Scientist: Which surface of the target does this antibody Fv cover?

Colleague: The target is a dihydrofolate reductase from unclassified Gammaproteobacteria, and the binder lies across two helices and the neighbouring strands and loops. Everything said here about structure and binding is computed, not measured.

Scientist: These are the sequences, numbered sequentially along each chain.

Target: MKKRIRIARNRSSGSNVKLSIIAARSKNGVIGNGSNIPWKAEGEQKLFKDITMGGVLIMGRKTYQSIGKPLPGRETIVISRTQKQRLDSVELWNCLPDALNSAAKKGKPIFVAGGGEIYSQTIRIADYLHLTTVHTHAEGNIRFPSIPAKFSLRQEDFYKSNINYTYQYYERDK

Starting Fv: VH: EVQLVESGGGLVQPGGSLRLSCAASGFTLDEYNMSWVRQAPGKGLEWVSVIYGNGNTYYADSVKGRFTISRHNSKNTLYLQMNSLRAEDTAVYYCARFEFFSSVWGQGTTVTVSS VL: DIVMTQSPSFLSASVGDRVTITCRASQGILFNLLAWYQQKPGKAPKLLIYAASYLKSGVPSRFSGSGSGTEFTLTISSLQPEDFATYYCQQTYDSEQYTFGQGTKLEIK

A model of the two together, with the target as the first chain:
Amino acid sequence: MKKRIRIARNRSSGSNVKLSIIAARSKNGVIGNGSNIPWKAEGEQKLFKDITMGGVLIMGRKTYQSIGKPLPGRETIVISRTQKQRLDSVELWNCLPDALNSAAKKGKPIFVAGGGEIYSQTIRIADYLHLTTVHTHAEGNIRFPSIPAKFSLRQEDFYKSNINYTYQYYERDK
Amino acid sequence: EVQLVESGGGLVQPGGSLRLSCAASGFTLDEYNMSWVRQAPGKGLEWVSVIYGNGNTYYADSVKGRFTISRHNSKNTLYLQMNSLRAEDTAVYYCARFEFFSSVWGQGTTVTVSS
Amino acid sequence: DIVMTQSPSFLSASVGDRVTITCRASQGILFNLLAWYQQKPGKAPKLLIYAASYLKSGVPSRFSGSGSGTEFTLTISSLQPEDFATYYCQQTYDSEQYTFGQGTKLEIK
């Protein structure tokens, strides 16, 4: 699943740098309730790790706080307008374009890992979606954005667990 | 409502100095990257400078070493200190907030550099 | 530095015409972070298109944007009298230099 994105040079006709979104959501589209994730599906974290290993993760400050530390084997970029103090072992930017620019220079696959506002901003420019739907309904005020019609489902895998989940992989149409 | 209002433009002689101000309302200035953009009479838009939320600054080559962008966070005000002014610096100066989905512009303030 | 070059610099057209303005970048513009602006005399620029192809809320659907990499296009499908203005592209990828194209003045024939 993981694909290395190479940023050797920009060509006149296009870009080789690709952007992925990775997210887990409930059946009713919830990705959080405040800063909390309202489920625990065994195996979902390993799937996230397997997809993102060796990549660059872009996330909001609340998502980073929920994780608590930089994830091994991935570079982490945090976006926050209000965070004033440096965060150990991660890059900090106050806006998405600067985070994307920094990520593009690293020559690694780029994954947007949340939260809801950042998903909404990036889904219009993402090339790939890695979406896990956990088979439960969740109460929450933060939802994953509607998937644009330009995305086509390419792969779908079912996983049996304490809470069953379905992994879906989308590509943006050319 | 988000607004930007520039002030401090005027007539100045070559070699002189002038400080432009941009008052922001409806948002917290240091949460955004803020830019100055100028437009000489009858000419196109020229990006001049940016200050990032983290305080880093960048300048167009045409103004490096002469102009300084800054802000005063408690006043929610952006500044452009212009030194060693030249005739080619004559322009309308806009402050602007550029974002992914939007941009906010002030009305502009006119700087005229003339003997 | 990323240099943005618009073509044409000047365009004369009639109400109802379809017009196309091209913006070329000296380097690839990643993630389609390119904007289009309309400016009328005495006014600040107005955002029309962001991320190369997405219409800003409130902008008429006769405006459209396309392109990627180094070449981008603004199209007005049927000119209206209020569309006579100067148009600018802006790269928003490299925020250390939010460079603009030189502009395209669109005048009534």

The first candidate has the replacement light-chain S95Q, in CDR-L3. How does it fare?

Colleague: Predicted affinity is far lower. The serine hydrogen-bonds to the target's helical D98. With glutamine, no reliable binding arrangement emerges, so the cause is unclear.

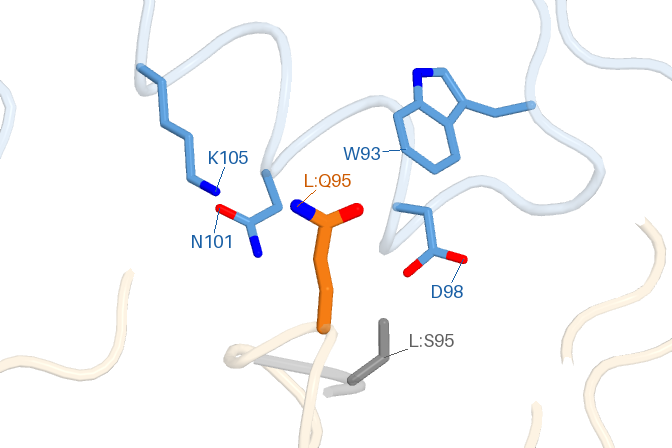
Light-chain S95Q near target D98 and N101, with the old side chain gray, the new one orange and target residues blue. Dashes in these pictures mark polar contacts in a single prediction; the text follows the consensus of the predictions, so the two can differ.

Scientist: And light-chain S53D, in CDR-L2?

Colleague: Computed binding goes down. The serine has no stable contact, while aspartate forms salt bridges with target K150 and R172. However, the heavy chain loses contacts with target K84, W93 and D98, which may outweigh that gain.

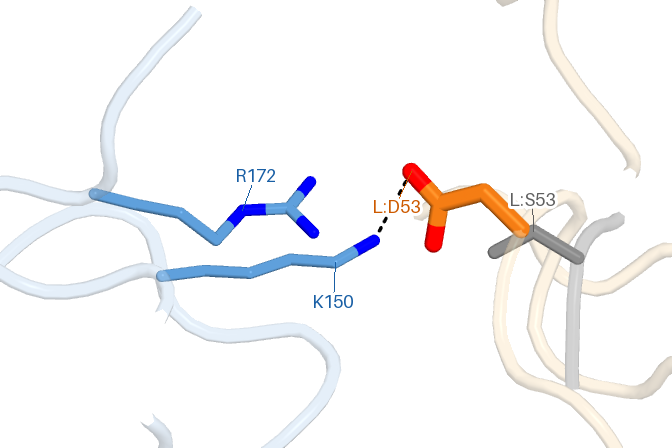
Light-chain S53D with target K150 and R172.

Scientist: What about light-chain Y93L, in CDR-L3?

Colleague: Predicted affinity is much higher, and this becomes the incumbent. Tyrosine rests against target N101 and makes a backbone hydrogen bond to it; leucine keeps only the packing. A smaller aliphatic group may fit this helix better, though the contacts don't explain so large a gain.

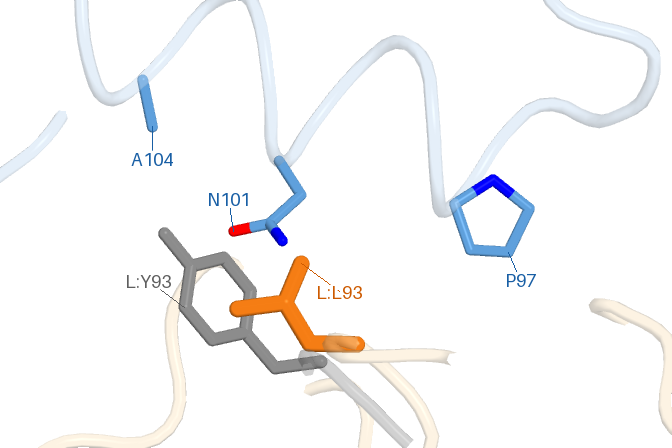
Light-chain Y93L with target P97, N101 and A104.

Scientist: What does light-chain S95Q do on this background?

Colleague: Computed binding is essentially unchanged, so the incumbent stays. The hydrogen bond to target D98 gives way to glancing contact with C95, P97 and D98. That bond appears dispensable here, and a replacement's effect evidently depends on its neighbours.

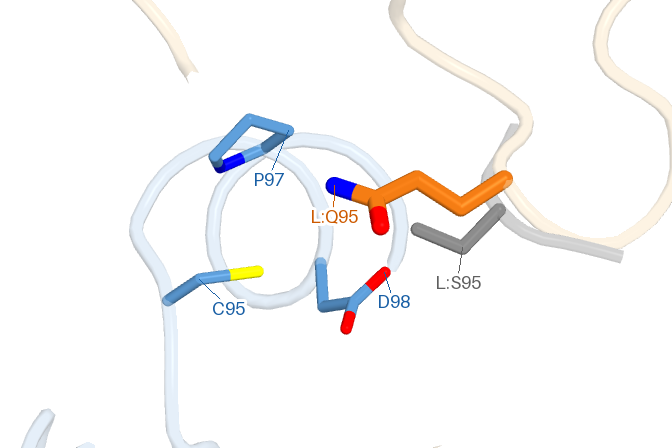
Light-chain S95Q with target C95, P97 and D98.

Scientist: And heavy-chain S103A, in CDR-H3?

Colleague: Predicted affinity holds level. Neither side chain engages the target consistently, and we keep serine.

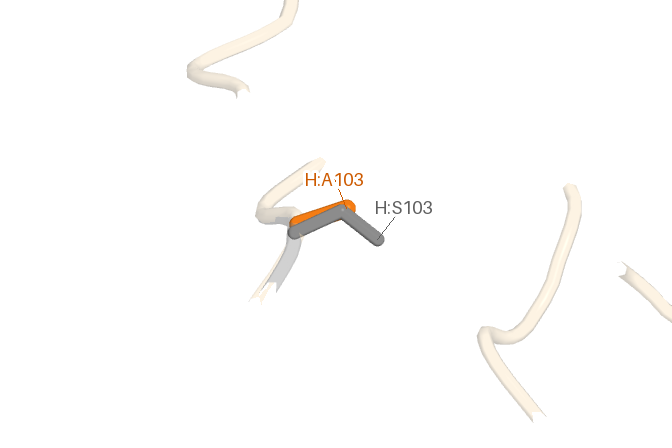
Heavy-chain S103A, with no target residue close enough to draw.

Scientist: How about light-chain S95E?

Colleague: Computed binding goes down sharply. Glutamate reaches target K105 for a salt bridge, but puts negative charge beside D98, the serine's former partner. The binder shifts, and heavy-chain N33 loses its hydrogen bonds to target N94 and D98. Since similarly sized glutamine is tolerated on this background, repulsion is the likely cause.

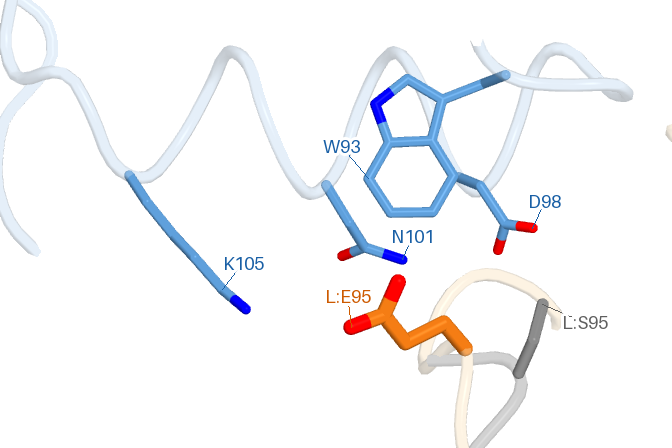
Light-chain S95E with target W93, D98, N101 and K105.

Scientist: And light-chain S95N?

Colleague: Predicted affinity is lower. Asparagine gives up the bond to target D98 and finds no lasting partner. Glutamine loses that bond too, so the difference may lie elsewhere: here the heavy chain also loses contacts with target W93 and N94.

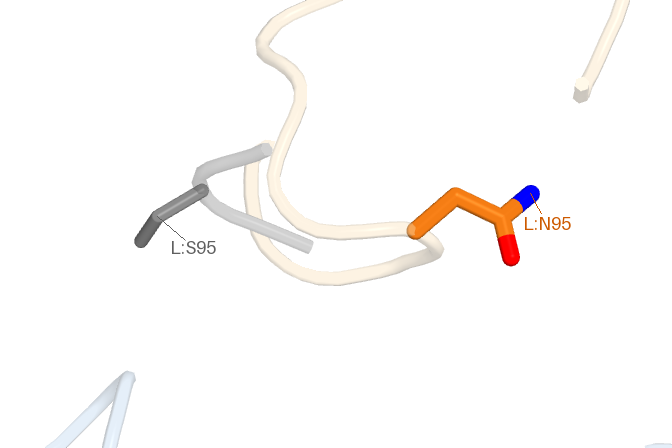
Light-chain S95N, with the old binder overlaid on the new pose and no target residue close enough to draw.

Scientist: What happens with light-chain F31L, in CDR-L1?

Colleague: Computed binding goes down steeply. Phenylalanine nestles among target V17, L19, L100 and A104, a hydrophobic patch where a loop, strand and helix meet. Leucine yields no dependable model of the complex, perhaps because it cannot cover that patch as the ring does.

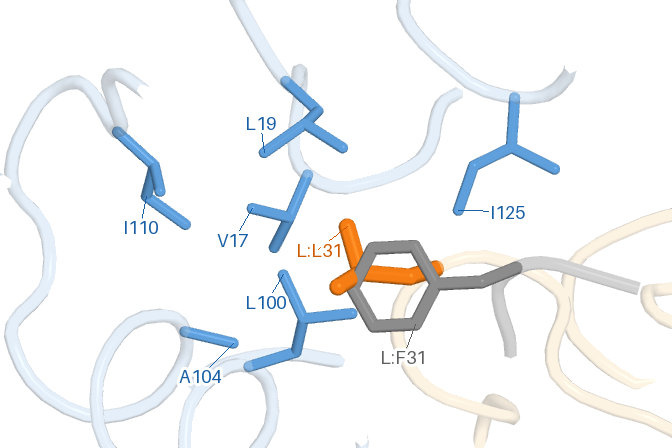
Light-chain F31L with target V17, L19, L100 and A104.

Scientist: This candidate combines heavy-chain Y52G in CDR-H2, heavy-chain F100L in CDR-H3 and light-chain L30G. What is the result?

Colleague: Predicted affinity is about the same, and none is retained. The glycines give up contacts with target W93 and V17, respectively. The leucine still meets target L96 and P97, but no longer Q121 or I125. Those contacts seem expendable together, although individual effects could cancel.

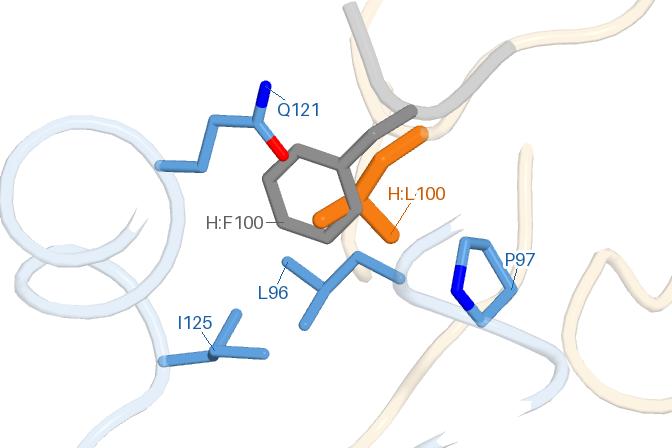
Heavy-chain F100L with target L96, P97, Q121 and I125.

Scientist: And heavy-chain E99W, in CDR-H3?

Colleague: Computed binding goes down. Glutamate forms a salt bridge with R81, in a target loop, whereas tryptophan lies against R81 and C95. Heavy-chain E31 also loses its backbone hydrogen bond to R81. Bulk seems a poor substitute for charge pairing here.

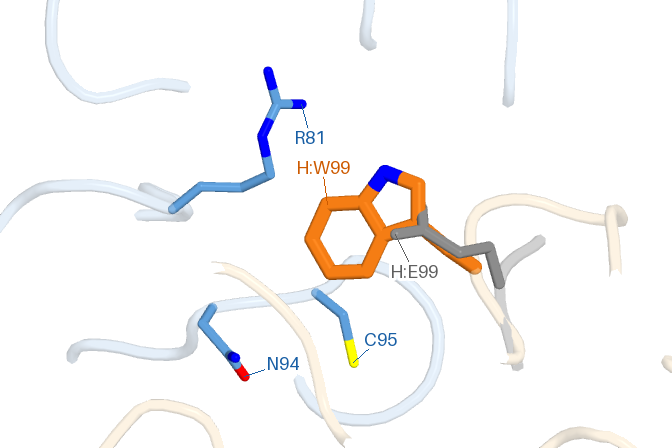
Heavy-chain E99W with target R81, N94 and C95.

Scientist: What about heavy-chain F101Y in CDR-H3, together with light-chain L93I and E96R in CDR-L3?

Colleague: Computed binding goes up, and all three enter the incumbent. Tyrosine keeps the ring's contact with target Q121 and adds a hydrogen bond. Isoleucine touches target P97 as well as N101. Neither residue at light-chain 96 has a stable contact. The binder also shifts, with heavy-chain Y52 replacing N33 in bonding to target D98, so this candidate cannot credit any one replacement.

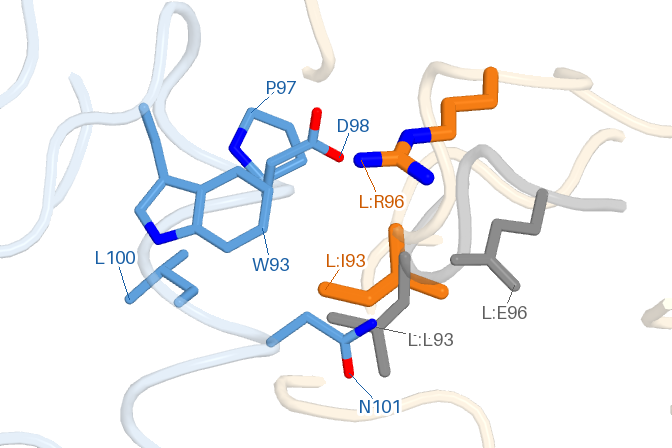
Light-chain L93I and E96R with target P97, D98 and N101.

Scientist: And light-chain T92I, in CDR-L3?

Colleague: Predicted affinity is higher, making this the incumbent. Both side chains merely graze target P97. Light-chain I93 gains a backbone hydrogen bond to target N101, while other contacts lapse, including heavy-chain Y101's hydrogen bond to Q121. The benefit may come indirectly, through the loop's shape.

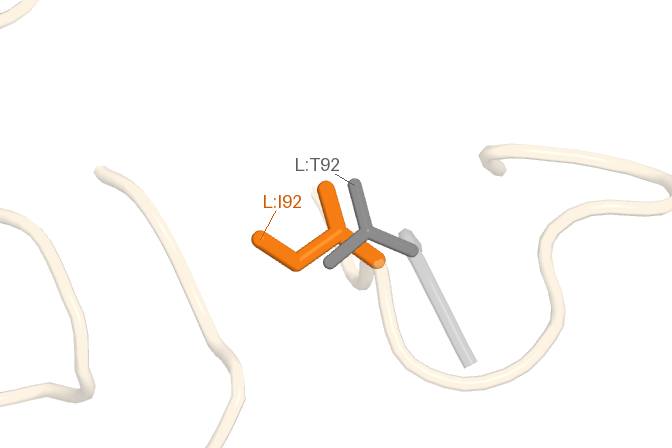
Light-chain T92I, with no target residue close enough to draw.

Scientist: How does light-chain L33F, in CDR-L1, fare?

Colleague: Predicted affinity is much lower. Leucine touches target I125, and phenylalanine reaches P97 and L100 as well. The added contacts don't explain the loss, though the ring may crowd a region that light-chain F31 and heavy-chain F100 already occupy.

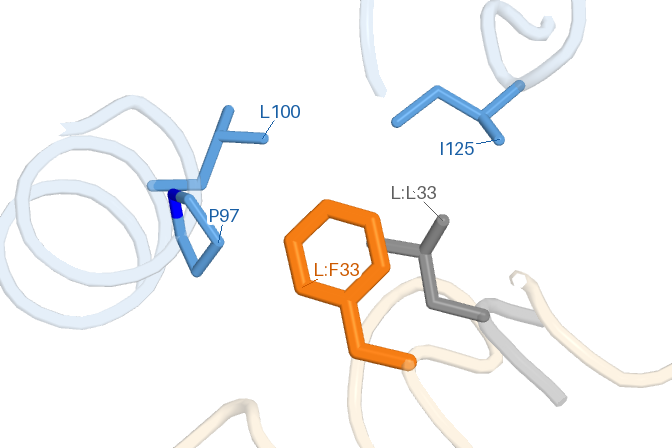
Light-chain L33F with target P97, L100 and I125.

Scientist: And heavy-chain F100S with light-chain F31W and the light-chain framework replacement Y50D?

Colleague: Computed binding goes down a long way. In the incumbent, the two phenylalanines cover target V17, L19, L96, P97, L100 and I125, and the tyrosine leans on R124. The candidate has no trustworthy pose. Disrupted hydrophobic packing is plausible, but blame can't be apportioned.

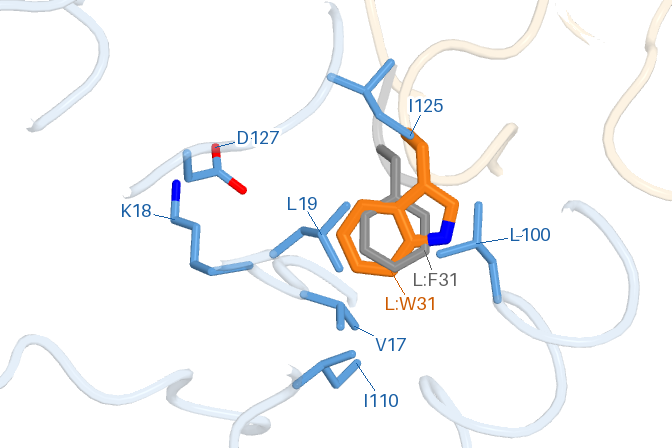
Light-chain F31W with target V17, L19, L100 and I125.

Scientist: What about the reversion heavy-chain Y101F?

Colleague: Predicted affinity is lower. Both rings sit against target Q121 and R124, but only tyrosine hydrogen-bonds to the target backbone along S120 to R124. This isolates the hydroxyl, and suggests that those backbone bonds matter.

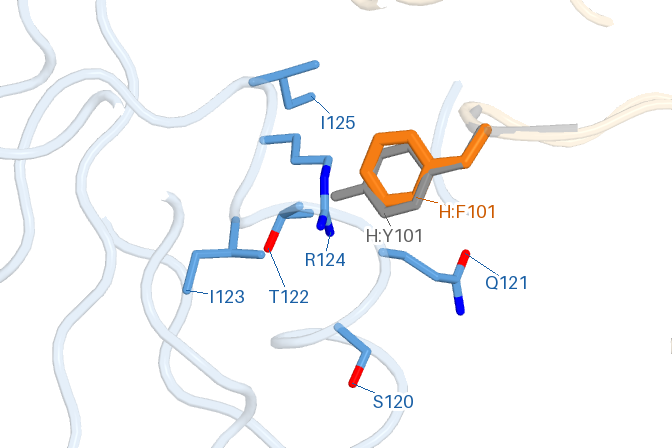
Heavy-chain Y101F with target S120 through I125.

Scientist: And light-chain D94E, in CDR-L3?

Colleague: Computed binding hardly moves, so aspartate stays. It only brushes target N101, whereas the longer glutamate forms a hydrogen bond there, with no evident benefit.

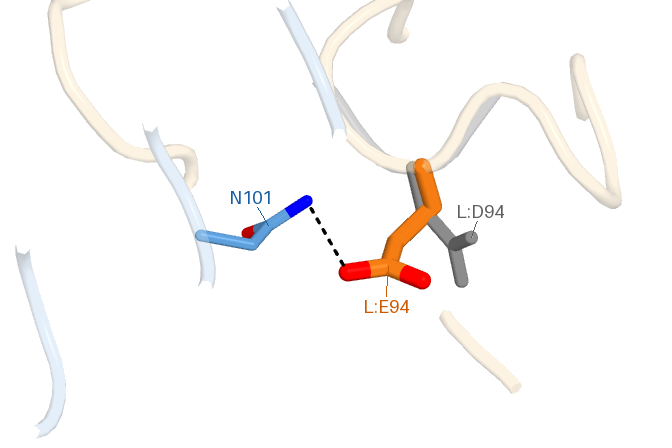
Light-chain D94E with target N101.

Scientist: Which design comes out best overall?

Colleague: The one carrying heavy-chain F101Y and light-chain T92I, Y93I and E96R. Its predicted affinity is far higher than the start's, and its interface is confidently modelled.

Final Fv: VH: EVQLVESGGGLVQPGGSLRLSCAASGFTLDEYNMSWVRQAPGKGLEWVSVIYGNGNTYYADSVKGRFTISRHNSKNTLYLQMNSLRAEDTAVYYCARFEFYSSVWGQGTTVTVSS VL: DIVMTQSPSFLSASVGDRVTITCRASQGILFNLLAWYQQKPGKAPKLLIYAASYLKSGVPSRFSGSGSGTEFTLTISSLQPEDFATYYCQQIIDSRQYTFGQGTKLEIK

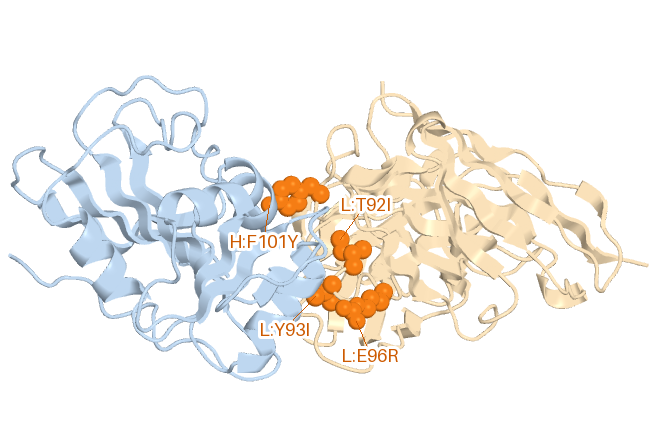
The final complex, with the target pale blue, the binder pale orange and side chains that differ from the start as orange spheres.

Scientist: So what does this target want from a binder?

Colleague: The predictions favor hydrophobic cover around target L100 and I125: phenylalanine at light-chain 31, leucine at light-chain 33, and a nonpolar side chain at heavy-chain 100. They favor tyrosine at heavy-chain 101 for the target backbone, an aliphatic residue at light-chain 93 against target N101, and isoleucine at light-chain 92. In the final model, light-chain Y50 and Y54 meet target R124, and light-chain R96 forms a salt bridge with target D98, though their individual contributions are untested.

The predictions also favor keeping light-chain S95 and heavy-chain E99. They argue against glutamate or asparagine at light-chain 95, aspartate at light-chain 53, tryptophan at heavy-chain 99, shrinking light-chain F31 to leucine, or enlarging light-chain L33 to phenylalanine.